Side-chain substitutions in a minibinder against Liquorilactobacillus dUTPase

The target is a dUTPase from Liquorilactobacillus, or possibly one domain of it: MLSLVQQAQLAQSKAQGEIDPQKRLPQEYAELQQKLAALFANLKQTDATTTFRAYQATLAAFLTIALNYKWGYQLLIDQKLEKKLNQQQLKVSTEQVYLTLVELLSRSYQEKNQAAFVHAWHIFIKFGLTDLKINFTKILSQLA

The starting binder is a helical protein of 90 residues: SNELTEEEYEEAEDLMLIFGDALGKLAEKDDTPEINYKMVKYMIYRLIKFYRETSSPGAKLYALAAIEGLVAFFEFPEKEVKAFEKELNQ

Predicted structure:
């Protein structure tokens, strides 16, 4: 598995002589998947500091894609939406959350589906708020 | 300002309903929808198919990243991982 990833990374590097920002989207989706996998692997361990950093990296990867698609408005979470997301914990296992995110992001990429991307974003934010108890004020201050 | 337009607000509400419905369906399978091994394998083979059908090096990297994440998180045994690698190299 690792050698195939390394070979694909090398092949992509040879192709990336192009200037078009839209052509960086496949790599940005790959990076999001890598950050997401690292986050969920860390959840099997009890290191809260590593979990926070992995969550922050994954959140930044979501935003990178949104910037390239110019979907910034669709990712806004106002006070009303934040309250809705924070009202109840997810009733599904961590495994179900991870598989659902992988499926939605795959649909988002393969079908250029904005609704699937925004859906994955809302699940990710809700998971951070209710299950991981992520301090979003701290994250947002560090991203600025 | 950061305020949503009326249309954006309605879209966000619709997406919240889709989110709740999807997770509710997964959570409400009373068999405690164990993510069974077959469901994850099915997803991996769909990603392998996508890998093989695309000519984009970046899309191939995306598929491999997703497959690697699933294999690691769900702890697939080495025999299965080698089978996936064989399929990827077709």
């Amino acid at each position: 598995m690792l050698s195939l990833v390394q070979q694909a990374q090398l092949a992509q590097s040879k192709a990336q002589g192009e200037i078009d920002p839209q052509k960086r989207l496949p790599q940005e989706y790959a990076e999001l998947q890598q950050k997401l996998a690292a986050l969920f692997a860390n959840l099997k361990q009890t290191d809260a500091t590593t979990t926070f950093r992995a969550y922050q990296a994954t959140l930044a990867a979501f935003l990178t894609i949104a910037l390239n698609y110019k979907w910034g408005y669709q990712l806004l979470i106002d006070q009303k939406l934040e309250k809705k997301l924070n009202q109840q914990q997810l009733k599904v296992s961590t495994e179900q959350v991870y598989l659902t995110l992988v499926e939605l992001l795959s649909r988002s990429y393969q079908e250029k589906n904005q609704a699937a991307f925004v859906h994955a974003w809302h699940i990710f934010i809700k998971f951070g708020l209710t299950d991981l108890k992520i301090n979003f004020t701290k994250i947002l201050s560090q991203l600025a | 300002s950061n305020e949503l337009t009326e249309e954006e607000y309605e879209e966000a509400e619709d997406l919240m309903l889709i989110f709740g419905d999807a997770l509710g369906k997964l959570a409400e399978k009373d068999d405690t929808p164990e993510i069974n091994y077959k469901m994850v394998k099915y997803m991996i083979y769909r990603l392998i198919k996508f890998y093989r059908e695309t000519s984009s090096p970046g899309a191939k990297l995306y598929a491999l990243a997703a497959i690697e994440g699933l294999v690691a998180f769900f702890e697939f045994p080495e025999k299965e991982v080698k089978a996936f690698e064989k399929e990827l190299n077709q």

The site is mostly helical. It takes in target residues from P26 to K44, a loop from Q88 to S93, the helix from E95 to Q110, and a patch around H119, I123 and K126. All structures and outcomes here are computed, and none has been checked by experiment. Each variant is made from the baseline, meaning the best design so far, and compared with it.

What does L to S at position 61 do? Predicted affinity decreases sharply, so the starting design remains the baseline. L61, in the binder's fourth helix, rests against target A30, whereas the serine variant cannot be placed reliably on the target. A small polar side chain probably fails to supply the nonpolar surface that leucine offers here.

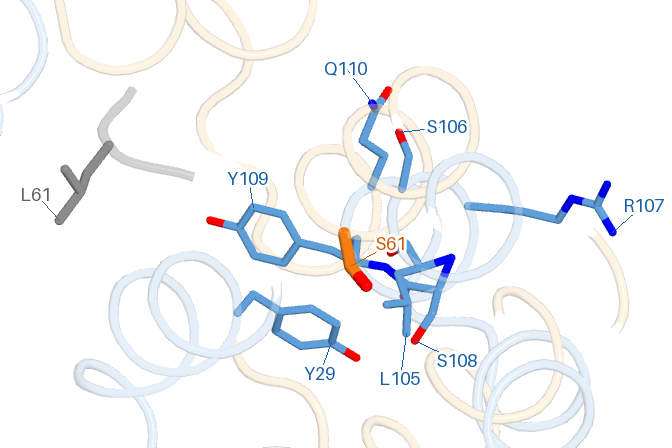
L to S at position 61 is laid onto the earlier pose, with the old side chain gray, the new one orange, and target Y29 and L105 to Q110 blue. Only one of the repeated predictions is pictured each time, with dashes for its possible hydrogen bonds; the discussion ignores those that don't recur across predictions.

How does the binder fare with L to A at position 47? This substitution is expected to hurt a great deal, and leucine stays. L47, in the third helix, only grazes target S106 and Q110, yet with alanine no dependable complex is predicted. Such light contacts do not explain the loss, though leucine may support the binder's own helix packing.

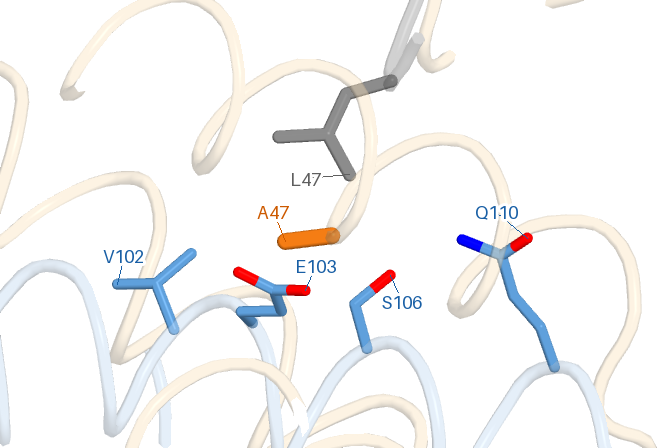
L to A at position 47 is shown on the earlier pose with target V102, E103, S106 and Q110.

What follows from Y to M at position 62? A large decrease in predicted affinity follows, and the variant is dropped. Binder Y62 lies against target Y29, A30, Q33, S106 and Y109, and hydrogen bonds to Q33 and the backbone of S106. With methionine, the binder's placement becomes uncertain. The position plausibly needs a broad ring, a hydroxyl or both, and methionine has neither.

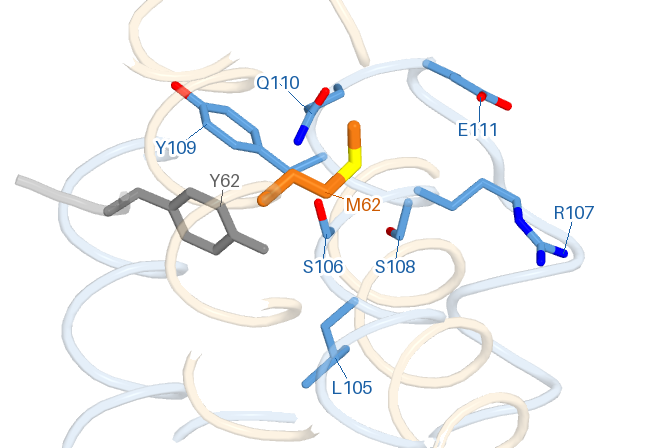
Y to M at position 62 is shown on the earlier pose with target L105 to E111.

What about A to D at position 22? Predicted affinity increases greatly, and this variant becomes the baseline. Position 22 lies in a binder loop, where both alanine and aspartate only brush target H119. Binder L23 gains contact with target I123, while binder Y62 and A65 lose their packing against target S106 and A30, respectively. The direct contacts leave the gain unexplained, but aspartate may favor a loop shape that presents its neighbor better.

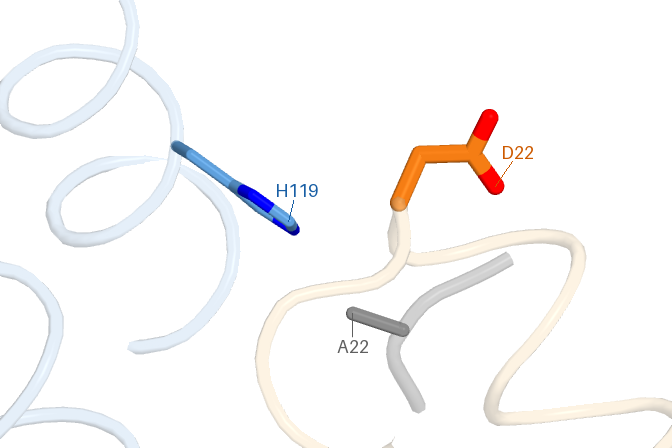
A to D at position 22 appears beside target H119, with the old binder laid onto the new pose.

What happens when M to L at position 43 is paired with L to F at position 61? The pair is expected to hurt and is not kept. Binder M43 touches target L99, V102 and E103, but leucine reaches only the latter two. At position 61, phenylalanine keeps target A30 and loses Q9. The binder shifts, gaining some contacts while its P33 and I35 let go of target Q96. Methionine's flexible reach may suit this helix better, although either substitution could be responsible.

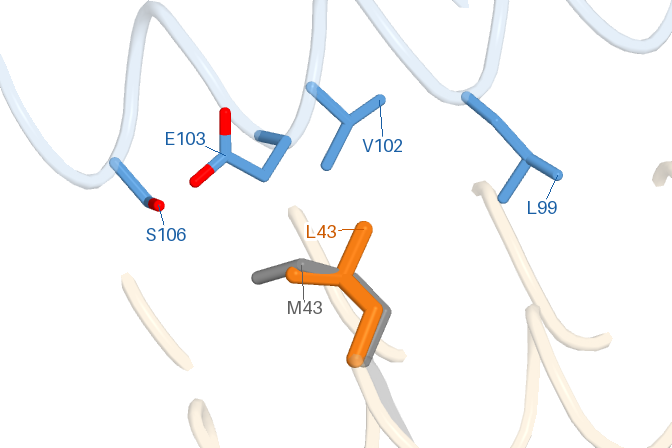
M to L at position 43 is shown with target L99, V102, E103 and S106.

How does E to S at position 13 compare with the baseline? Predicted affinity is about the same, so the baseline stands. Neither residue holds a consistent contact with the target from this spot in the first helix, which may be why removing the charge matters little.

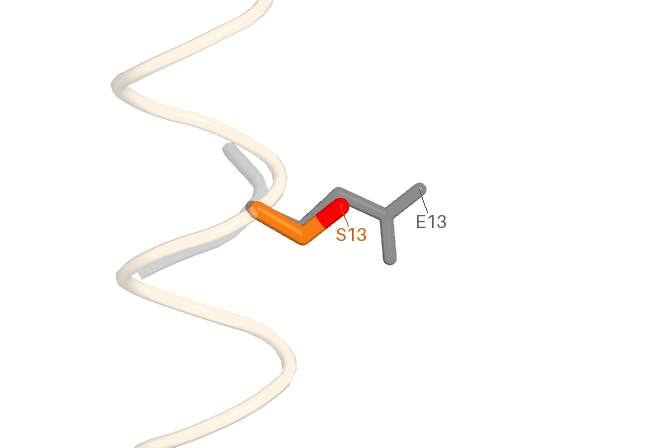
E to S at position 13 is shown with no target residue close enough to draw.

What is the effect of L to Y at position 26? It is expected to make little difference and is set aside. L26, in the binder's second helix, sits against target L90 and I123, while tyrosine finds no lasting partner. That nonpolar contact appears dispensable in this baseline.

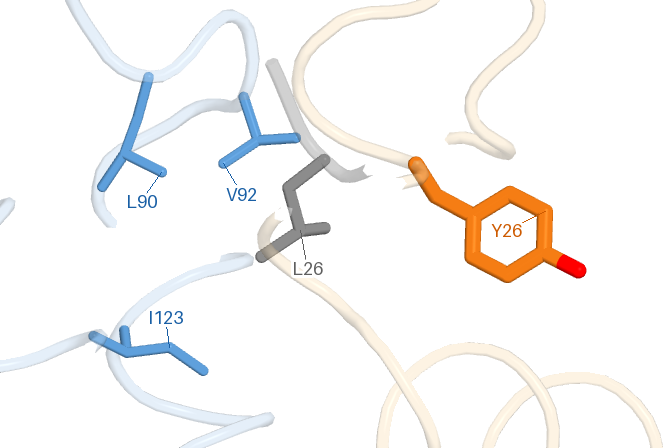
L to Y at position 26 is shown with target L90, V92 and I123.

Where does V to A at position 40 lead? It is expected to help, and the new baseline carries both D22 and A40. Either side chain, in the third helix, only skims target L99, but the binder settles differently. Binder D31 now meets target S93 and hydrogen bonds to its side chain and backbone. Meanwhile binder P33 and I35 release target Q96, and binder M16 leaves target L99. The smaller residue may allow a seating that engages the target loop.

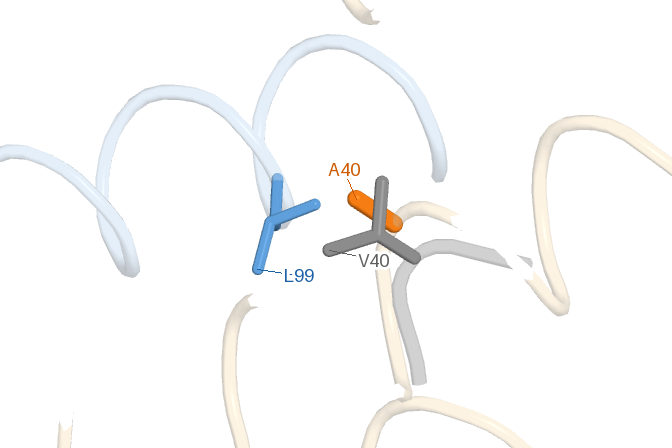
V to A at position 40 is shown next to target L99.

What comes of L to G at position 17 together with D to Y at position 30? Predicted affinity hardly moves, and neither is retained. Position 17, in the first helix, has no stable target contact before or after. In the second helix, tyrosine gives up only the faint touch of binder D30 on target Q96, so little changes at the interface.

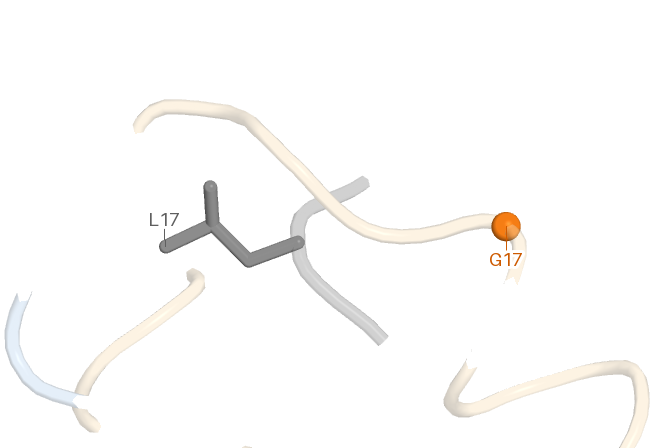
L to G at position 17 is shown with the old binder laid onto the new pose and no target residue in range.

What does E to S at position 13 do now that A40 is present? It leaves predicted affinity essentially level, and the baseline is unchanged. Position 13 still has no regular partner. A hydrogen bond appears between binder N36 and target E95, without evident benefit.

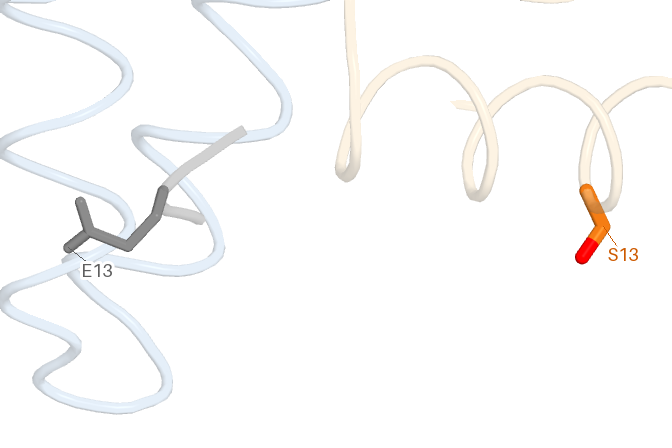
E to S at position 13 appears without nearby target residues, with the old binder laid onto the new pose.

And D to E at position 14? This is expected neither to help nor to hurt, so aspartate stays. The substitution keeps the charge and lengthens the side chain by one carbon, and neither version engages the target consistently from the first helix.

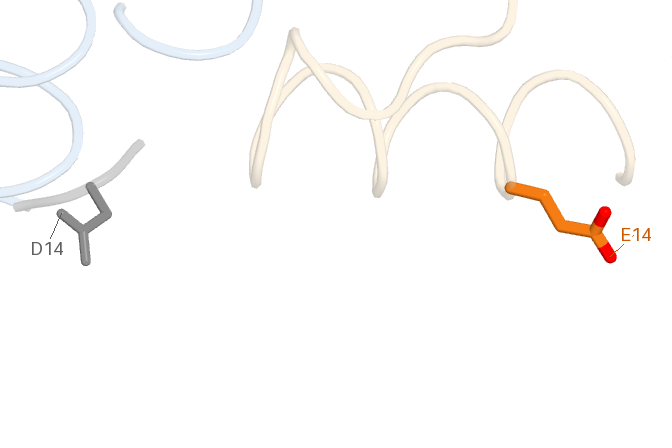
D to E at position 14 is shown with the old binder on the new pose and no target residue near enough to draw.

How does a variant with A to M at position 66 and E to F at position 85 perform? Predicted affinity decreases steeply, and both are discarded. In the fourth helix, binder A66 touches target Q33, and methionine extends to V102 and S106 as well. In the fifth, binder E85 contacts target M1 and hydrogen bonds to its backbone, which phenylalanine does not. Some contacts form elsewhere, but binder P57, G58 and Y62 lose target A11, Q12 and A30, respectively. Methionine may crowd a close-fitting surface, though its effect cannot be separated from that of losing E85.

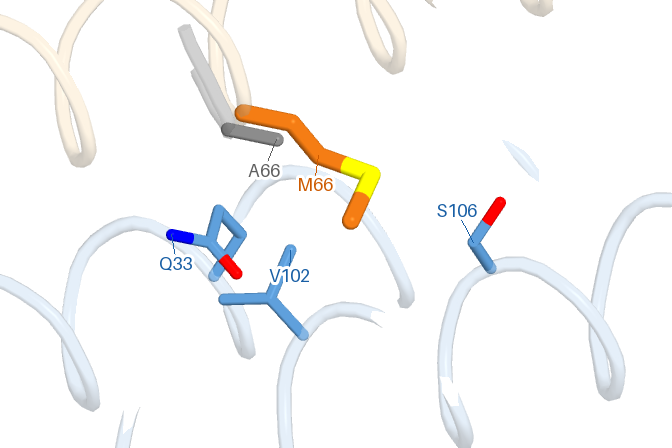
A to M at position 66 is shown with target Q33, V102 and S106.

What results from I to T at position 67 with F to M at position 73? Predicted affinity stays roughly where it was, as does the baseline. Both positions are in the fourth helix, and 67 touches target M1 either way. At 73, methionine keeps target F40, E95 and Y98 and trades K44 for A41 and T94, while binder E75 loses its salt bridge to target K44. A flexible nonpolar side chain seems able to stand in for the ring, at least in this pairing.

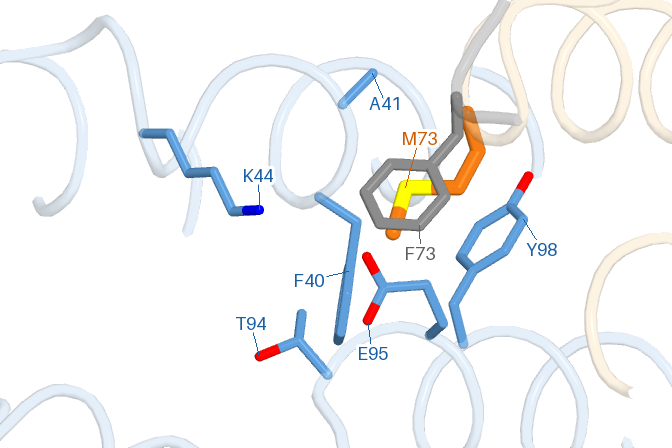
F to M at position 73 is shown among target F40, A41, K44, T94, E95 and Y98.

What if Y to M at position 9 accompanies A to I at position 12? The pair is expected to be about neutral and is not carried forward. Position 9 has no persistent target contact in either form, and isoleucine loses the marginal contact of binder A12 with target V118 and H122. The binder shifts, with gains and losses elsewhere that may offset each other.

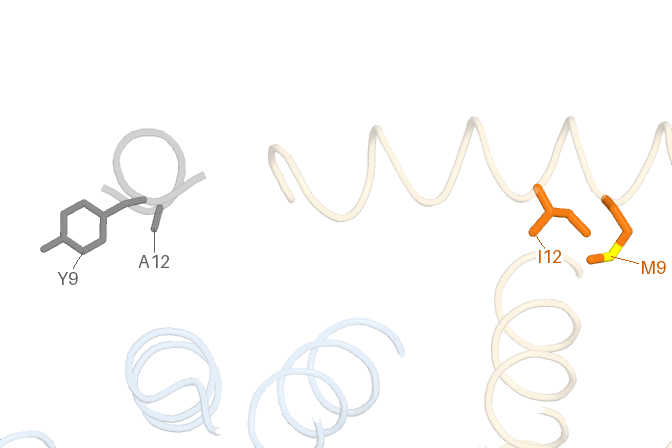
Y to M at position 9 and A to I at position 12 are shown with the old binder on the new pose and no target residue in range.

What does D to Y at position 30 do alone? Predicted affinity shows no real change, so the baseline holds. Tyrosine again forms no steady contact in place of aspartate's light touch on target Q96. Elsewhere, binder M16 and L17 reach target T100 and R107, respectively, but binder E13 comes close to target E103. Repulsion between these two negative charges could cancel the added packing.

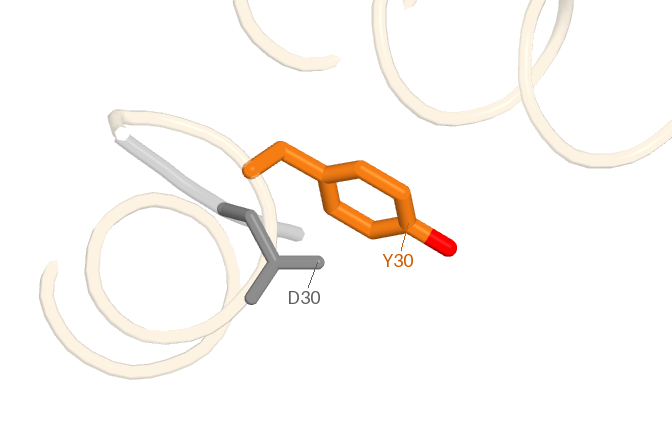
D to Y at position 30 is shown with no target residue close enough to draw.

How do E to S at position 13 and D to Y at position 30 behave together? Predicted affinity increases, and both enter the baseline. Where binder E13 had no partner, S13 lies against target E103 and hydrogen bonds to it and to target R107. Binder Y30 makes a backbone hydrogen bond to target Q96, which aspartate only grazed. The binder shifts so that its Y9 also bonds to target E103, while its R46 loses a salt bridge to that residue. Each substitution alone is neutral on the same baseline, so the gain belongs to the pair. Tyrosine may favor a pose that brings the first helix near E103, where serine fits better than a like charge.

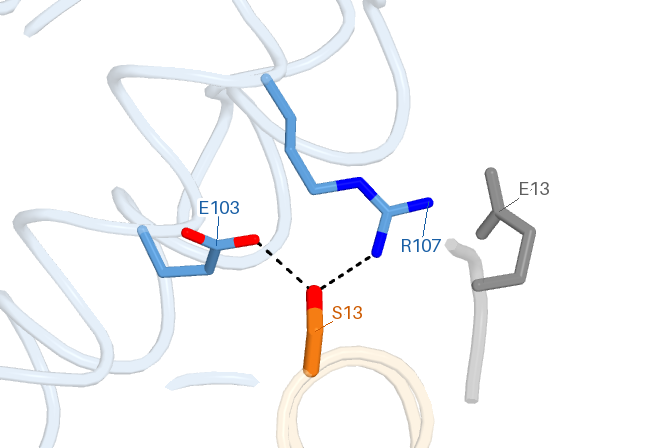
E to S at position 13 is shown with target E103 and R107, with the old binder laid onto the new pose.

What does D to N at position 31 bring? It is expected to hurt, so aspartate is kept. From its loop, binder D31 touches target V92, S93 and Q96 and hydrogen bonds to both the side chain and backbone of S93. Asparagine loses the backbone bond and the V92 contact. Binder Y62 gains hydrogen bonds, but the first helix loses contacts with target E103 and H119. A carboxylate, with two accepting oxygens, probably suits S93 better than an amide of similar size.

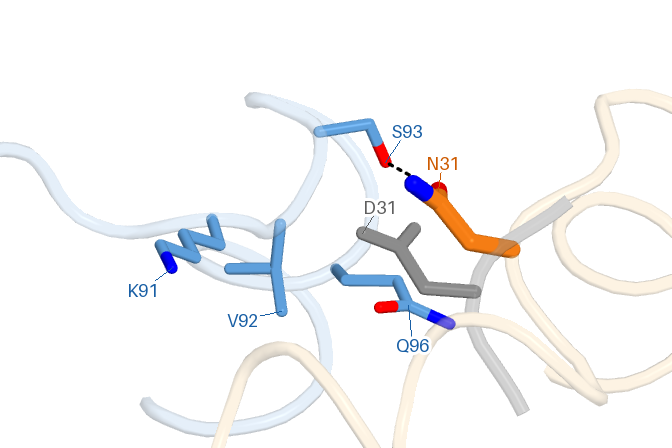
D to N at position 31 is shown with target K91, V92, S93 and Q96.

The best design overall carries E to S at position 13, A to D at position 22, D to Y at position 30 and V to A at position 40. Its interface is predicted with confidence, and its predicted affinity is far above that of the start.

Its sequence is: SNELTEEEYEEASDLMLIFGDDLGKLAEKYDTPEINYKMAKYMIYRLIKFYRETSSPGAKLYALAAIEGLVAFFEFPEKEVKAFEKELNQ

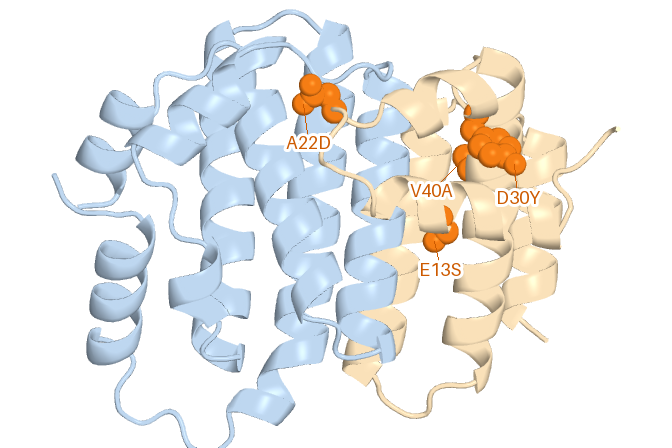
The whole final complex shows the target in pale blue and the binder in pale orange, with side chains that differ from the start as orange spheres.

The predictions favor a binder whose third and fourth helices present a largely nonpolar face. L61 covers target A30, Y62 lies between target Y29 and Y109, and L47 seems to provide support. Evidence from paired substitutions also points to methionine at 43 and a small residue at 66, while 73 accepts phenylalanine or methionine against target F40 and Y98.

Around that face, the predictions favor well-matched polar groups. Binder D31 holds target S93, a contact that appears with alanine at 40. In the final model, binder D22 forms a salt bridge with target K126 and hydrogen bonds to target Q88 and K91, while binder F19 and L23 cover target I123. Binder S13 suits target E103 and R107 when Y30 accompanies it. The changes to avoid are shrinking L47 or L61, giving up the tyrosine at 62, removing the charge at 31 and, probably, placing an acidic side chain beside target E103.